Researcher: The target is a DUF3126 family protein from Brevundimonas: MRGASFPEPPMSLGSAANVQTMRPPVKDTDLKRIEAHLKRTFNTGGIIVKARPKQNDSAEVYVGDEFIGIVFEDEDEEGSFMFEMAILAEDLPA

The starting antibody Fv is: VH: QVQLVQSGAEVKKPGSSVKVSCKASGYAFRFHAMEWVRQAPGQGLEWMGIIDPFFGPSDYNQRFKGRVTITADESTSTAYMELSSLRSEDTAVYYCARFGSHPGELEYLWGQGTLVTVSS VL: DIVMTQTPLSLSVTPGQPASISCRSSQSLLDDDGNSLLHWYLQKPGQSPQLLIYEASNRESGVPDRFSGSGSGTDFTLKISRVEAEDVGVYYCMQDLELPDTFGQGTKLEIK

Co-folded model of the target and the binder:
């Protein structure tokens, strides 16, 4: 795995801080490819995938101005990605 | 509504530990990093550390030399900061904060602060 | 660690007059996209800090247009075109380009 995910896990700070789980960074080149795929899959040009300033092991997914979830590399299949969206109860229609 | 509600003020003796909680509501807790900042009386703001609630890794200001531990519990949408081996200079207001998820559209959200007083 | 240096540390201003606060960083705050990751906060008495300006020059929603930020790289300025009584408090610059996030020492603004 690769570039330190943010944040690095705590270790005894009398010694080197260590990352307990090293997740690969989502590369800038992957962001464009993931975005293109999501636009095609959901049939909309309104999807944006943006890098995260402090959490480089995931990227943010937006529809217009609205944050809808994150994408990150699939732990079980190298080079594949998961998209995870939260749907809050307060956002559900009546 | 989006808010961060912290646990109440504490008075501690030198050498003990304190654990401050920060309960989040109104947003998807696990998708957003939580940061901790403190402010000693009459002093400025000092960053303590950050946690990713979903993946679990934390990162800390080296000035605390392993005395700080930041954790998160997704099931209760609560972050925790524990500071051990307390000294009188650790007397401060401790804030949790969710800083924005990306530049340009940041909505910074601060807890109300928790006063920790360390006195002998 | 990136050191943030604010000047002045205290400022006393007649209502309606302008105010200016400087912040300098020990290294460039430019990210790969050319944005300066420098933010300005106001902490009013008895309150948590609130964001005024993000990325050097962008006003946060709800912040009056008498507040403006400028600068790039290492040298930044917050200006208040016309100080009002509600503007009293301590102003901080903050960088989040590199961990740890670091703050300036603060500038206390008072009305005289």
């Amino acid at each position: 795995m690769r570039g330190a995910s943010f944040p690095e896990p705590p270790m005894s700070l009398g010694s080197a801080a260590n990352v307990q789980t090293m997740r690969p960074p989502v590369k800038d080149t992957d962001l464009k490819r993931i975005e293109a795929h999501l636009k095609r899959t959901f049939n909309t040009g309104g999807i944006i995938v943006k890098a995260r300033p402090k959490q480089n092991d995931s990227a943010e997914v937006y529809v217009g101005d609205e944050f809808i979830g994150i994408v990150f590399e699939d732990e079980d299949e190298e080079g594949s990605f998961m998209f995870e969206m939260a749907i809050l109860a307060e956002d559900l229609p009546a | 509504q989006v808010q961060l509600v912290q646990s109440g003020a504490e008075v501690k003796k030198p050498g003990s530990s304190v654990k401050v909680s920060c309960k989040a509501s109104g947003y998807a807790f696990r998708f957003h990093a939580m940061e901790w900042v403190r402010q000693a009386p009459g002093q400025g703001l000092e960053w303590m550390g950050i946690i990713d609630p979903f993946f679990g890794p934390s990162d800390y200001n080296q000035r605390f030399k392993g005395r700080v531990t930041i954790t998160a519990d997704e099931s209760t949408s609560t972050a925790y900061m524990e500071l051990s081996s307390l000294r009188s200079e650790d007397t401060a207001v401790y804030y949790c904060a969710r800083f924005g998820s990306h530049p340009g559209e940041l909505e910074y959200l601060w807890g109300q602060g928790t006063l920790v007083t360390v006195s002998s | 660690d990136i050191v943030m240096t604010q000047t002045p540390l205290s400022l006393s201003v007649t209502p309606g007059q302008p105010a200016s606060i400087s912040c300098r960083s020990s290294q460039s705050l430019l990210d790969d996209d050319g944005n300066s990751l420098l933010h300005w906060y106001l902490q009013k008495p008895g309150q948590s800090p609130q964001l005024l300006i993000y990325e050097a020059s962008n006003r946060e929603s709800g912040v009056p247009d008498r507040f403006s930020g400028s600068g790039s790289g290492t040298d930044f300025t917050l200006k208040i075109s016309r100080v009002e009584a509600e503007d009293v408090g301590v102003y901080y610059c903050m960088q989040d380009l590199e961990l740890p996030d670091t703050f300036g020492q603060g500038t206390k603004l008072e009305i005289k």

Modeller: All structures and binding effects here are computed estimates, and none has been tested by experiment.

Researcher: With H: and L: marking the antibody's sequentially numbered chains, and target residues left unprefixed, what is the expected outcome of H:Ala33→Leu with L:Leu99→Phe?

Modeller: Binding is likely improved, and this variant becomes the template for further mutations. H:Ala33 only grazes Gln55, whereas leucine packs against Lys54 and Gln55. L:Leu99 has no stable contact, but phenylalanine reaches Ala17, Asn18, Val19 and Lys54. The pose shifts, bringing H:Ile50 and H:Pro57 onto Val19 and giving H:Asp52 a salt bridge to Arg52. Both larger side chains plausibly fill space beside the target's loops, though their contributions cannot be separated.

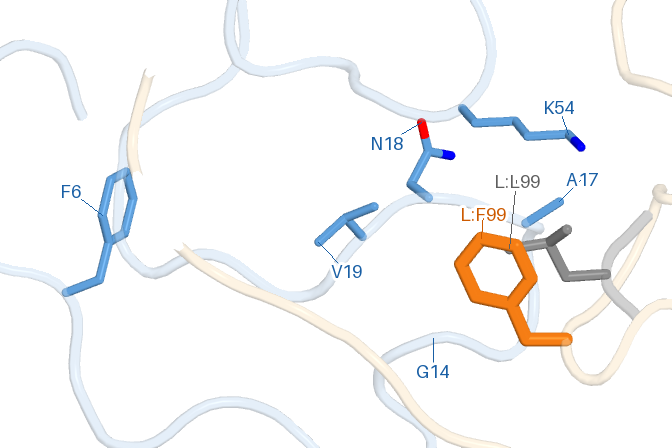
L:Leu99→Phe beside Ala17, Asn18, Val19 and Lys54, with the old side chain gray, the new one orange and target residues blue. Throughout, dashed lines are the polar contacts of just the one model drawn; a bond that most other predictions lack is treated as absent in the text.

Researcher: Is H:Ser58→Thr tolerated without loss of affinity?

Modeller: Yes, predicted affinity even improves, so the template takes it. Either residue only brushes Val19. Elsewhere, H:Phe31 gains packing with Gly69 and H:Leu33 with Val19, while the salt bridge to Arg52 and some other packing disappear. The contacts at the mutated position do not explain the gain.

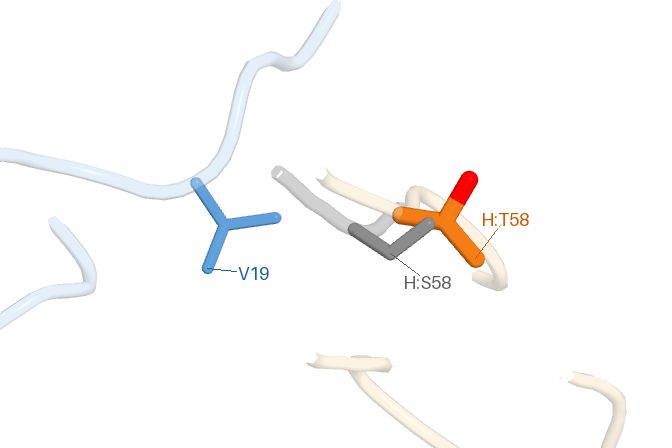
H:Ser58→Thr near Val19.

Researcher: If we make H:Arg30→Lys, H:Pro57→Gly, H:Ser101→Thr and L:Asp101→Glu, do we lose affinity?

Modeller: No, we are predicted to gain it, and all four carry forward. H:Lys30 and L:Glu101 preserve the salt bridges to Glu84 and Lys54, respectively. H:Gly57 gives up proline's packing against Val19, while nearby H:Phe55 gains Thr21. H:Thr101 still meets Pro53 and adds hydrogen bonds to Glu60 and, through its backbone, Tyr62. These bonds may help, but no single mutation can take the credit.

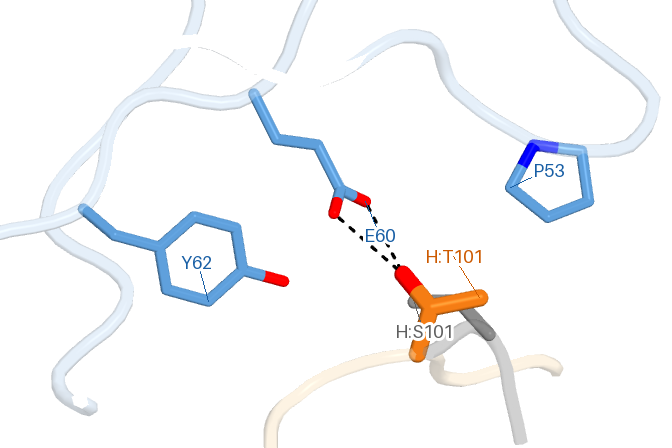
H:Ser101→Thr with Pro53, Glu60 and Tyr62.

Researcher: What happens to binding with H:Ile50→Phe, H:Pro103→Leu, L:Glu98→Asp and L:Phe99→Tyr?

Modeller: Predicted binding decreases sharply, so the template stays. The pose shifts: H:Phe50 loses isoleucine's contact with Val19, and L:Tyr99 leaves Ala17 and Val19, merely skimming Lys54. H:Leu33 also loses Val19, and H:Asp59 its hydrogen bond to the Gln20 backbone. H:Leu103 keeps Tyr62 but trades Asp65 for Lys50, and L:98 remains marginal. Release of the Val19 loop is a plausible cause.

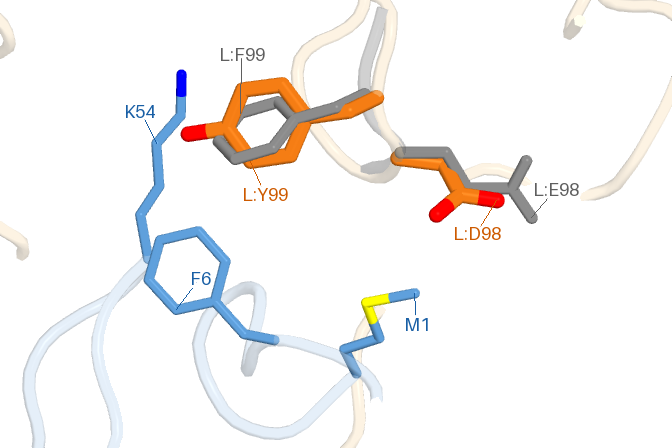
L:Phe99→Tyr and L:Glu98→Asp with Met1, Phe6 and Lys54, the old binder laid onto the new pose.

Researcher: Would H:His102→Gly help or hurt the interaction?

Modeller: Neither, really, in the prediction, and the template keeps histidine. Its ring rests against Phe67, while glycine hardly reaches Tyr62. Removing the whole side chain makes little difference, which suggests that this contact contributes little.

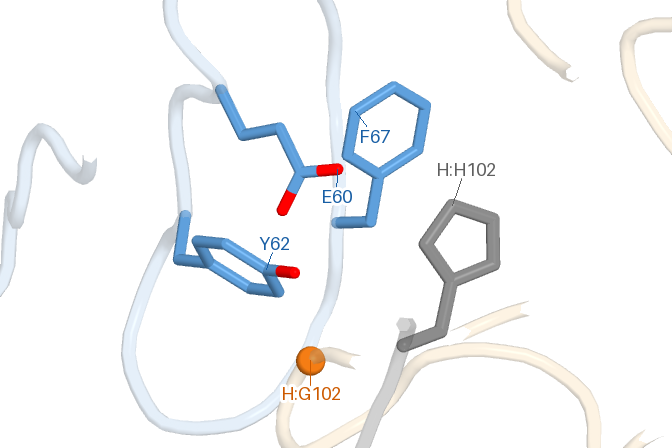
H:His102→Gly with Glu60, Tyr62 and Phe67.

Researcher: How should H:Pro103→Ile with H:Leu106→Ile compare with the template?

Modeller: Binding is expected to be comparable, so neither is adopted. Proline packs against Tyr62 and Asp65; H:Ile103 meets Lys50 and Tyr62 and adds a backbone hydrogen bond to Tyr62. H:106 makes no lasting contact either way, and H:Phe55 loses Thr21. The gains and losses may cancel.

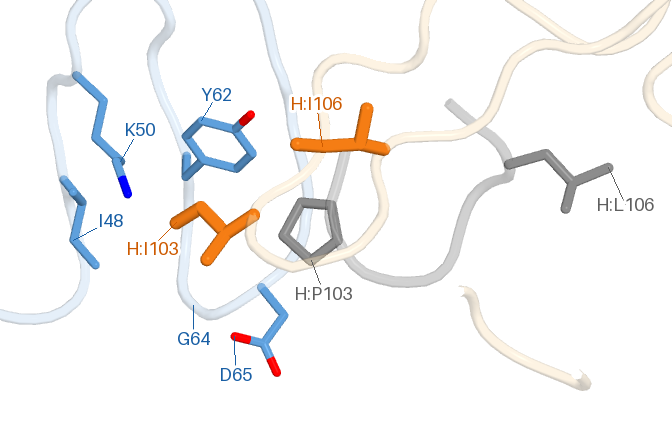
H:Pro103→Ile and H:Leu106→Ile with Lys50, Tyr62 and Asp65.

Researcher: Is H:Asp52→Arg tolerated?

Modeller: No, modelled affinity is lost, and aspartate stays. It packs against Thr21 and hydrogen-bonds to Gln55, but lies near the like-charged Asp57. Arginine turns that apparent repulsion into a salt bridge and hydrogen-bonds to Thr21. However, H:Phe55 loses Thr21 and Asp57, and H:Leu33 loses Val19. The longer side chain may disturb its neighbours more than the charge pair repays.

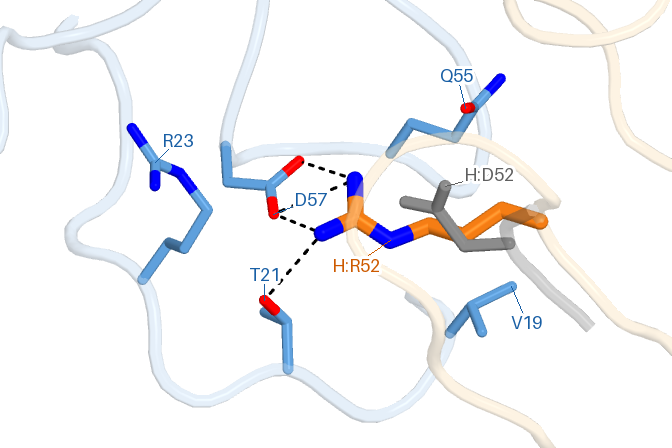
H:Asp52→Arg with Thr21, Gln55 and Asp57.

Researcher: If we make H:Asp52→Asn and L:Ser36→Asn, do we lose affinity?

Modeller: Yes, predicted affinity falls, leaving the template unchanged. H:Asn52 keeps Thr21 but hydrogen-bonds to Asp57 instead of Gln55, and L:36 has no steady contact before or after. H:Thr101 and H:Pro103 also lose their hold on Tyr62. Both replacements of H:Asp52 give up the Gln55 hydrogen bond, so it may matter more than relieving the charge, although the light-chain mutation clouds this comparison.

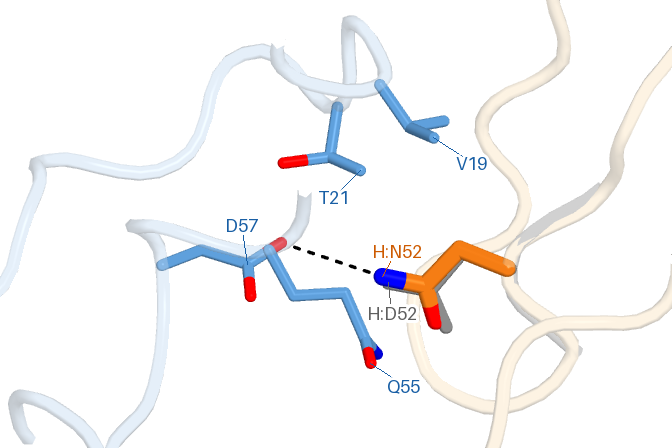
H:Asp52→Asn with Thr21, Gln55 and Asp57.

Researcher: What happens to binding if we introduce L:Asp96→Gly?

Modeller: Computed binding decreases, so the template keeps aspartate. That side chain packs against Lys54 and forms a salt bridge with it, while glycine scarcely reaches it. The H:Thr101 and H:Pro103 contacts with Tyr62 also go. Although H:Glu35 and L:Glu101 pair with the same lysine, this acid does not appear redundant.

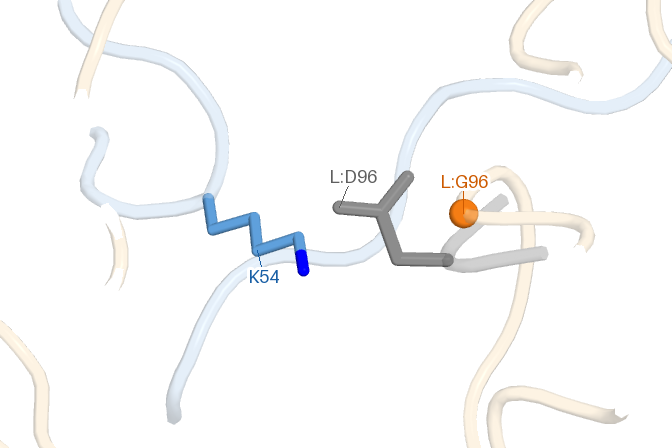
L:Asp96→Gly beside Lys54.

Researcher: Would H:Lys30→Arg with H:Leu33→Ile help or hurt?

Modeller: Neither, by the prediction, and the template stands. Arginine forms the same salt bridge to Glu84 as lysine. Isoleucine retains Lys54 and Gln55 but misses Val19, while L:Asp32 gains a backbone hydrogen bond with Gly14. Made together, these conservative swaps seem to preserve the chemistry that matters.

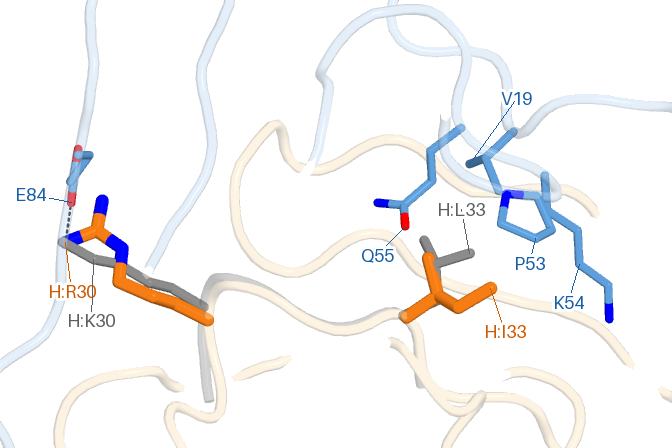
H:Leu33→Ile and H:Lys30→Arg with Val19, Lys54, Gln55 and Glu84.

Researcher: What is expected from H:Ile50→Phe, H:Phe55→Tyr, H:Phe99→Leu and L:Ser28→Gln?

Modeller: Binding is likely much impaired, and none is kept. In a shifted pose, H:Phe50 loses Val19, and H:Leu99 loses the ring's packing against Pro53 and Lys54. H:Tyr55 holds only Arg23, whereas phenylalanine also covers Thr21, Asp57 and Phe72. L:28 stays out of contact. Both variants containing H:Phe50 shift and fare much worse, hinting that a ring is too bulky there, but neither isolates it.

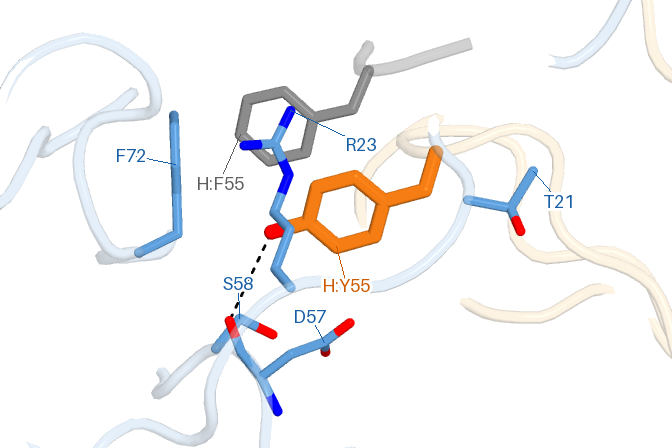
H:Phe55→Tyr with Thr21, Arg23, Asp57 and Phe72.

Researcher: Is H:Phe55→Tyr tolerated alongside L:Asp96→Glu?

Modeller: No, affinity is predicted to drop, so the template is unchanged. L:Glu96 preserves both the packing and the salt bridge with Lys54. H:Tyr55 again hydrogen-bonds to Arg23 and leaves Thr21, Asp57 and Phe72. Its hydroxyl may draw the ring away from a broader packing site, though the longer acid could share the blame.

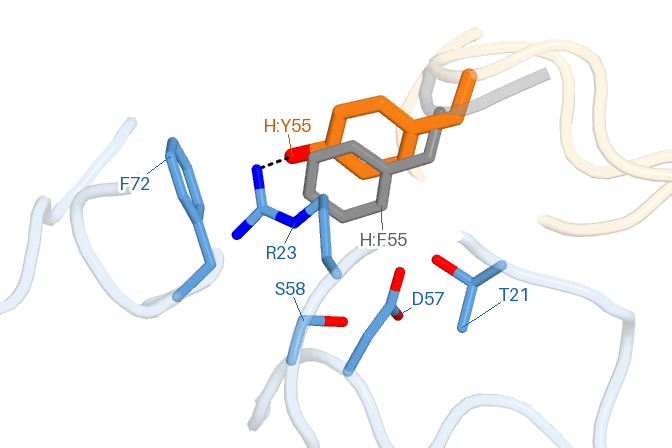
H:Phe55→Tyr shown with Thr21, Arg23, Asp57, Ser58 and Phe72.

Researcher: If we make H:Pro103→Ile and H:Gly104→Asp, do we lose affinity?

Modeller: No, the prediction is a gain, and this becomes the template. H:Ile103 retains proline's packing with Tyr62 and Asp65 and adds a backbone hydrogen bond to Tyr62, perhaps because it has the amide hydrogen that proline lacks. H:104 has no stable contact as either residue. Since isoleucine brings no net gain when paired with H:Leu106→Ile, its surroundings seem to matter; H:Asp104 might influence the loop's shape.

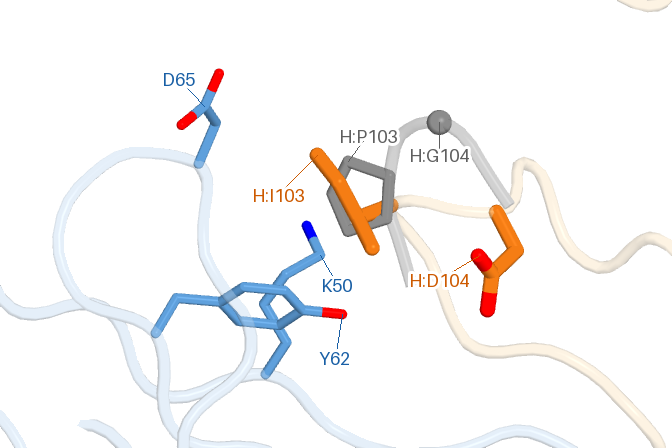
H:Pro103→Ile and H:Gly104→Asp with Lys50, Tyr62 and Asp65.

Researcher: What happens with H:Ile103→Leu and H:Tyr108→Val?

Modeller: Modelled binding decreases, and neither carries forward. Leucine keeps Asp65 but loses both the packing and the backbone hydrogen bond with Tyr62. Valine has no hydroxyl to replace the hydrogen bond from H:Tyr108 to Lys54, and H:Phe99 loses Pro53. Either mutation could account for the decline.

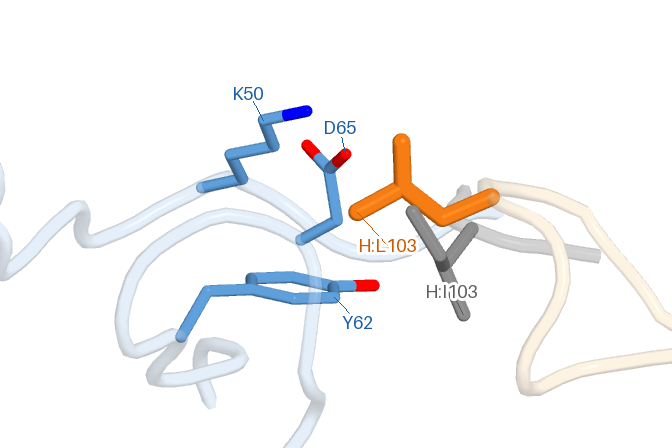
H:Ile103→Leu with Lys50, Tyr62 and Asp65.

Researcher: Would H:Ile103→Ala alone help or hurt?

Modeller: It is predicted to hurt, so isoleucine stays. Alanine only grazes Tyr62, without the hydrogen bond or the Asp65 packing, and contacts with Thr21 and Ser15 fade elsewhere. Alanine also has an amide hydrogen, so removing proline seems insufficient; the larger side chain may hold the backbone in position.

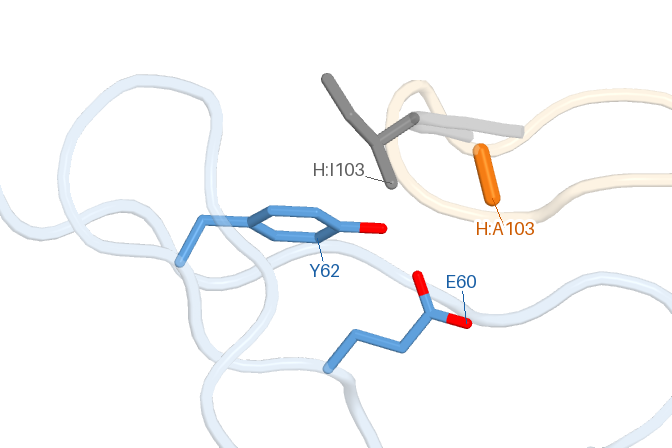
H:Ile103→Ala with Glu60 and Tyr62, the old binder laid onto the new pose.

Researcher: What is the expected outcome of H:Phe31→Lys with H:Glu35→Tyr?

Modeller: Binding is likely severely impaired, and the template stays. No reliable pose emerges, so only the old contacts offer clues. H:Phe31 lies across the strand residues Phe67, Gly69, Ile70, Glu84, Met85 and Ala86, a largely nonpolar surface that should suit lysine poorly. H:Glu35 forms a salt bridge to Lys54 that neutral tyrosine cannot make. Either loss, or both, could be responsible.

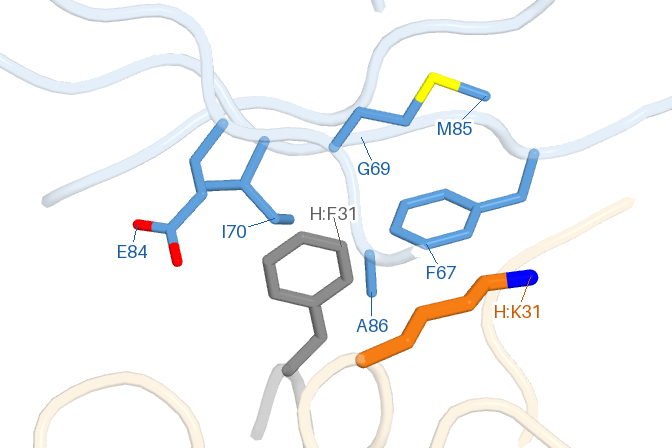
H:Phe31→Lys with Phe67, Gly69, Ile70, Glu84, Met85 and Ala86.

Researcher: Which design comes out best overall?

Modeller: The current template, which is predicted to bind far better than the start. It carries H:Arg30→Lys, H:Ala33→Leu, H:Pro57→Gly, H:Ser58→Thr, H:Ser101→Thr, H:Pro103→Ile, H:Gly104→Asp, L:Leu99→Phe and L:Asp101→Glu.

Its sequence is: VH: QVQLVQSGAEVKKPGSSVKVSCKASGYAFKFHLMEWVRQAPGQGLEWMGIIDPFFGGTDYNQRFKGRVTITADESTSTAYMELSSLRSEDTAVYYCARFGTHIDELEYLWGQGTLVTVSS VL: DIVMTQTPLSLSVTPGQPASISCRSSQSLLDDDGNSLLHWYLQKPGQSPQLLIYEASNRESGVPDRFSGSGSGTDFTLKISRVEAEDVGVYYCMQDLEFPETFGQGTKLEIK

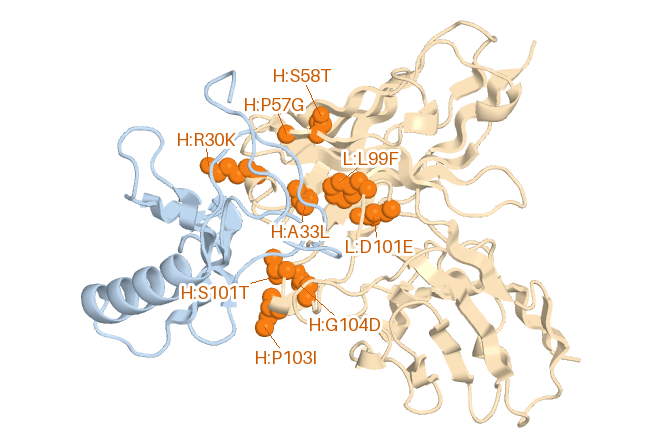
The final complex, with the target pale blue, the binder pale orange and side chains that differ from the start as orange spheres.

Researcher: What does this target want from a binder?

Modeller: The predictions favor aromatic rings on its strands: H:Phe31 over the Phe67 patch, H:Phe54 against Ile70 and Phe72, and H:Phe55 between Phe72 and the Thr21 loop. Lysine or arginine at H:30 pairs with Glu84, and isoleucine at H:103, accompanied by H:Asp104, suits Tyr62 and Asp65.

Around Lys54, they favor the acids H:Glu35, L:Asp96 and L:Glu101, with a hydrogen bond from H:Tyr108 and packing from H:Phe99. Around Val19, they favor the nonpolar H:Leu33, H:Ile50 and L:Phe99.

They argue against removing the acid at L:96, shrinking H:103 to alanine, or replacing H:Asp52 merely because it sits near another acid. On the less direct evidence of combined mutations, they also disfavor lysine at H:31, phenylalanine at H:50, and tyrosine at H:35, H:55 or L:99. New polar contacts look most promising where the existing packing survives.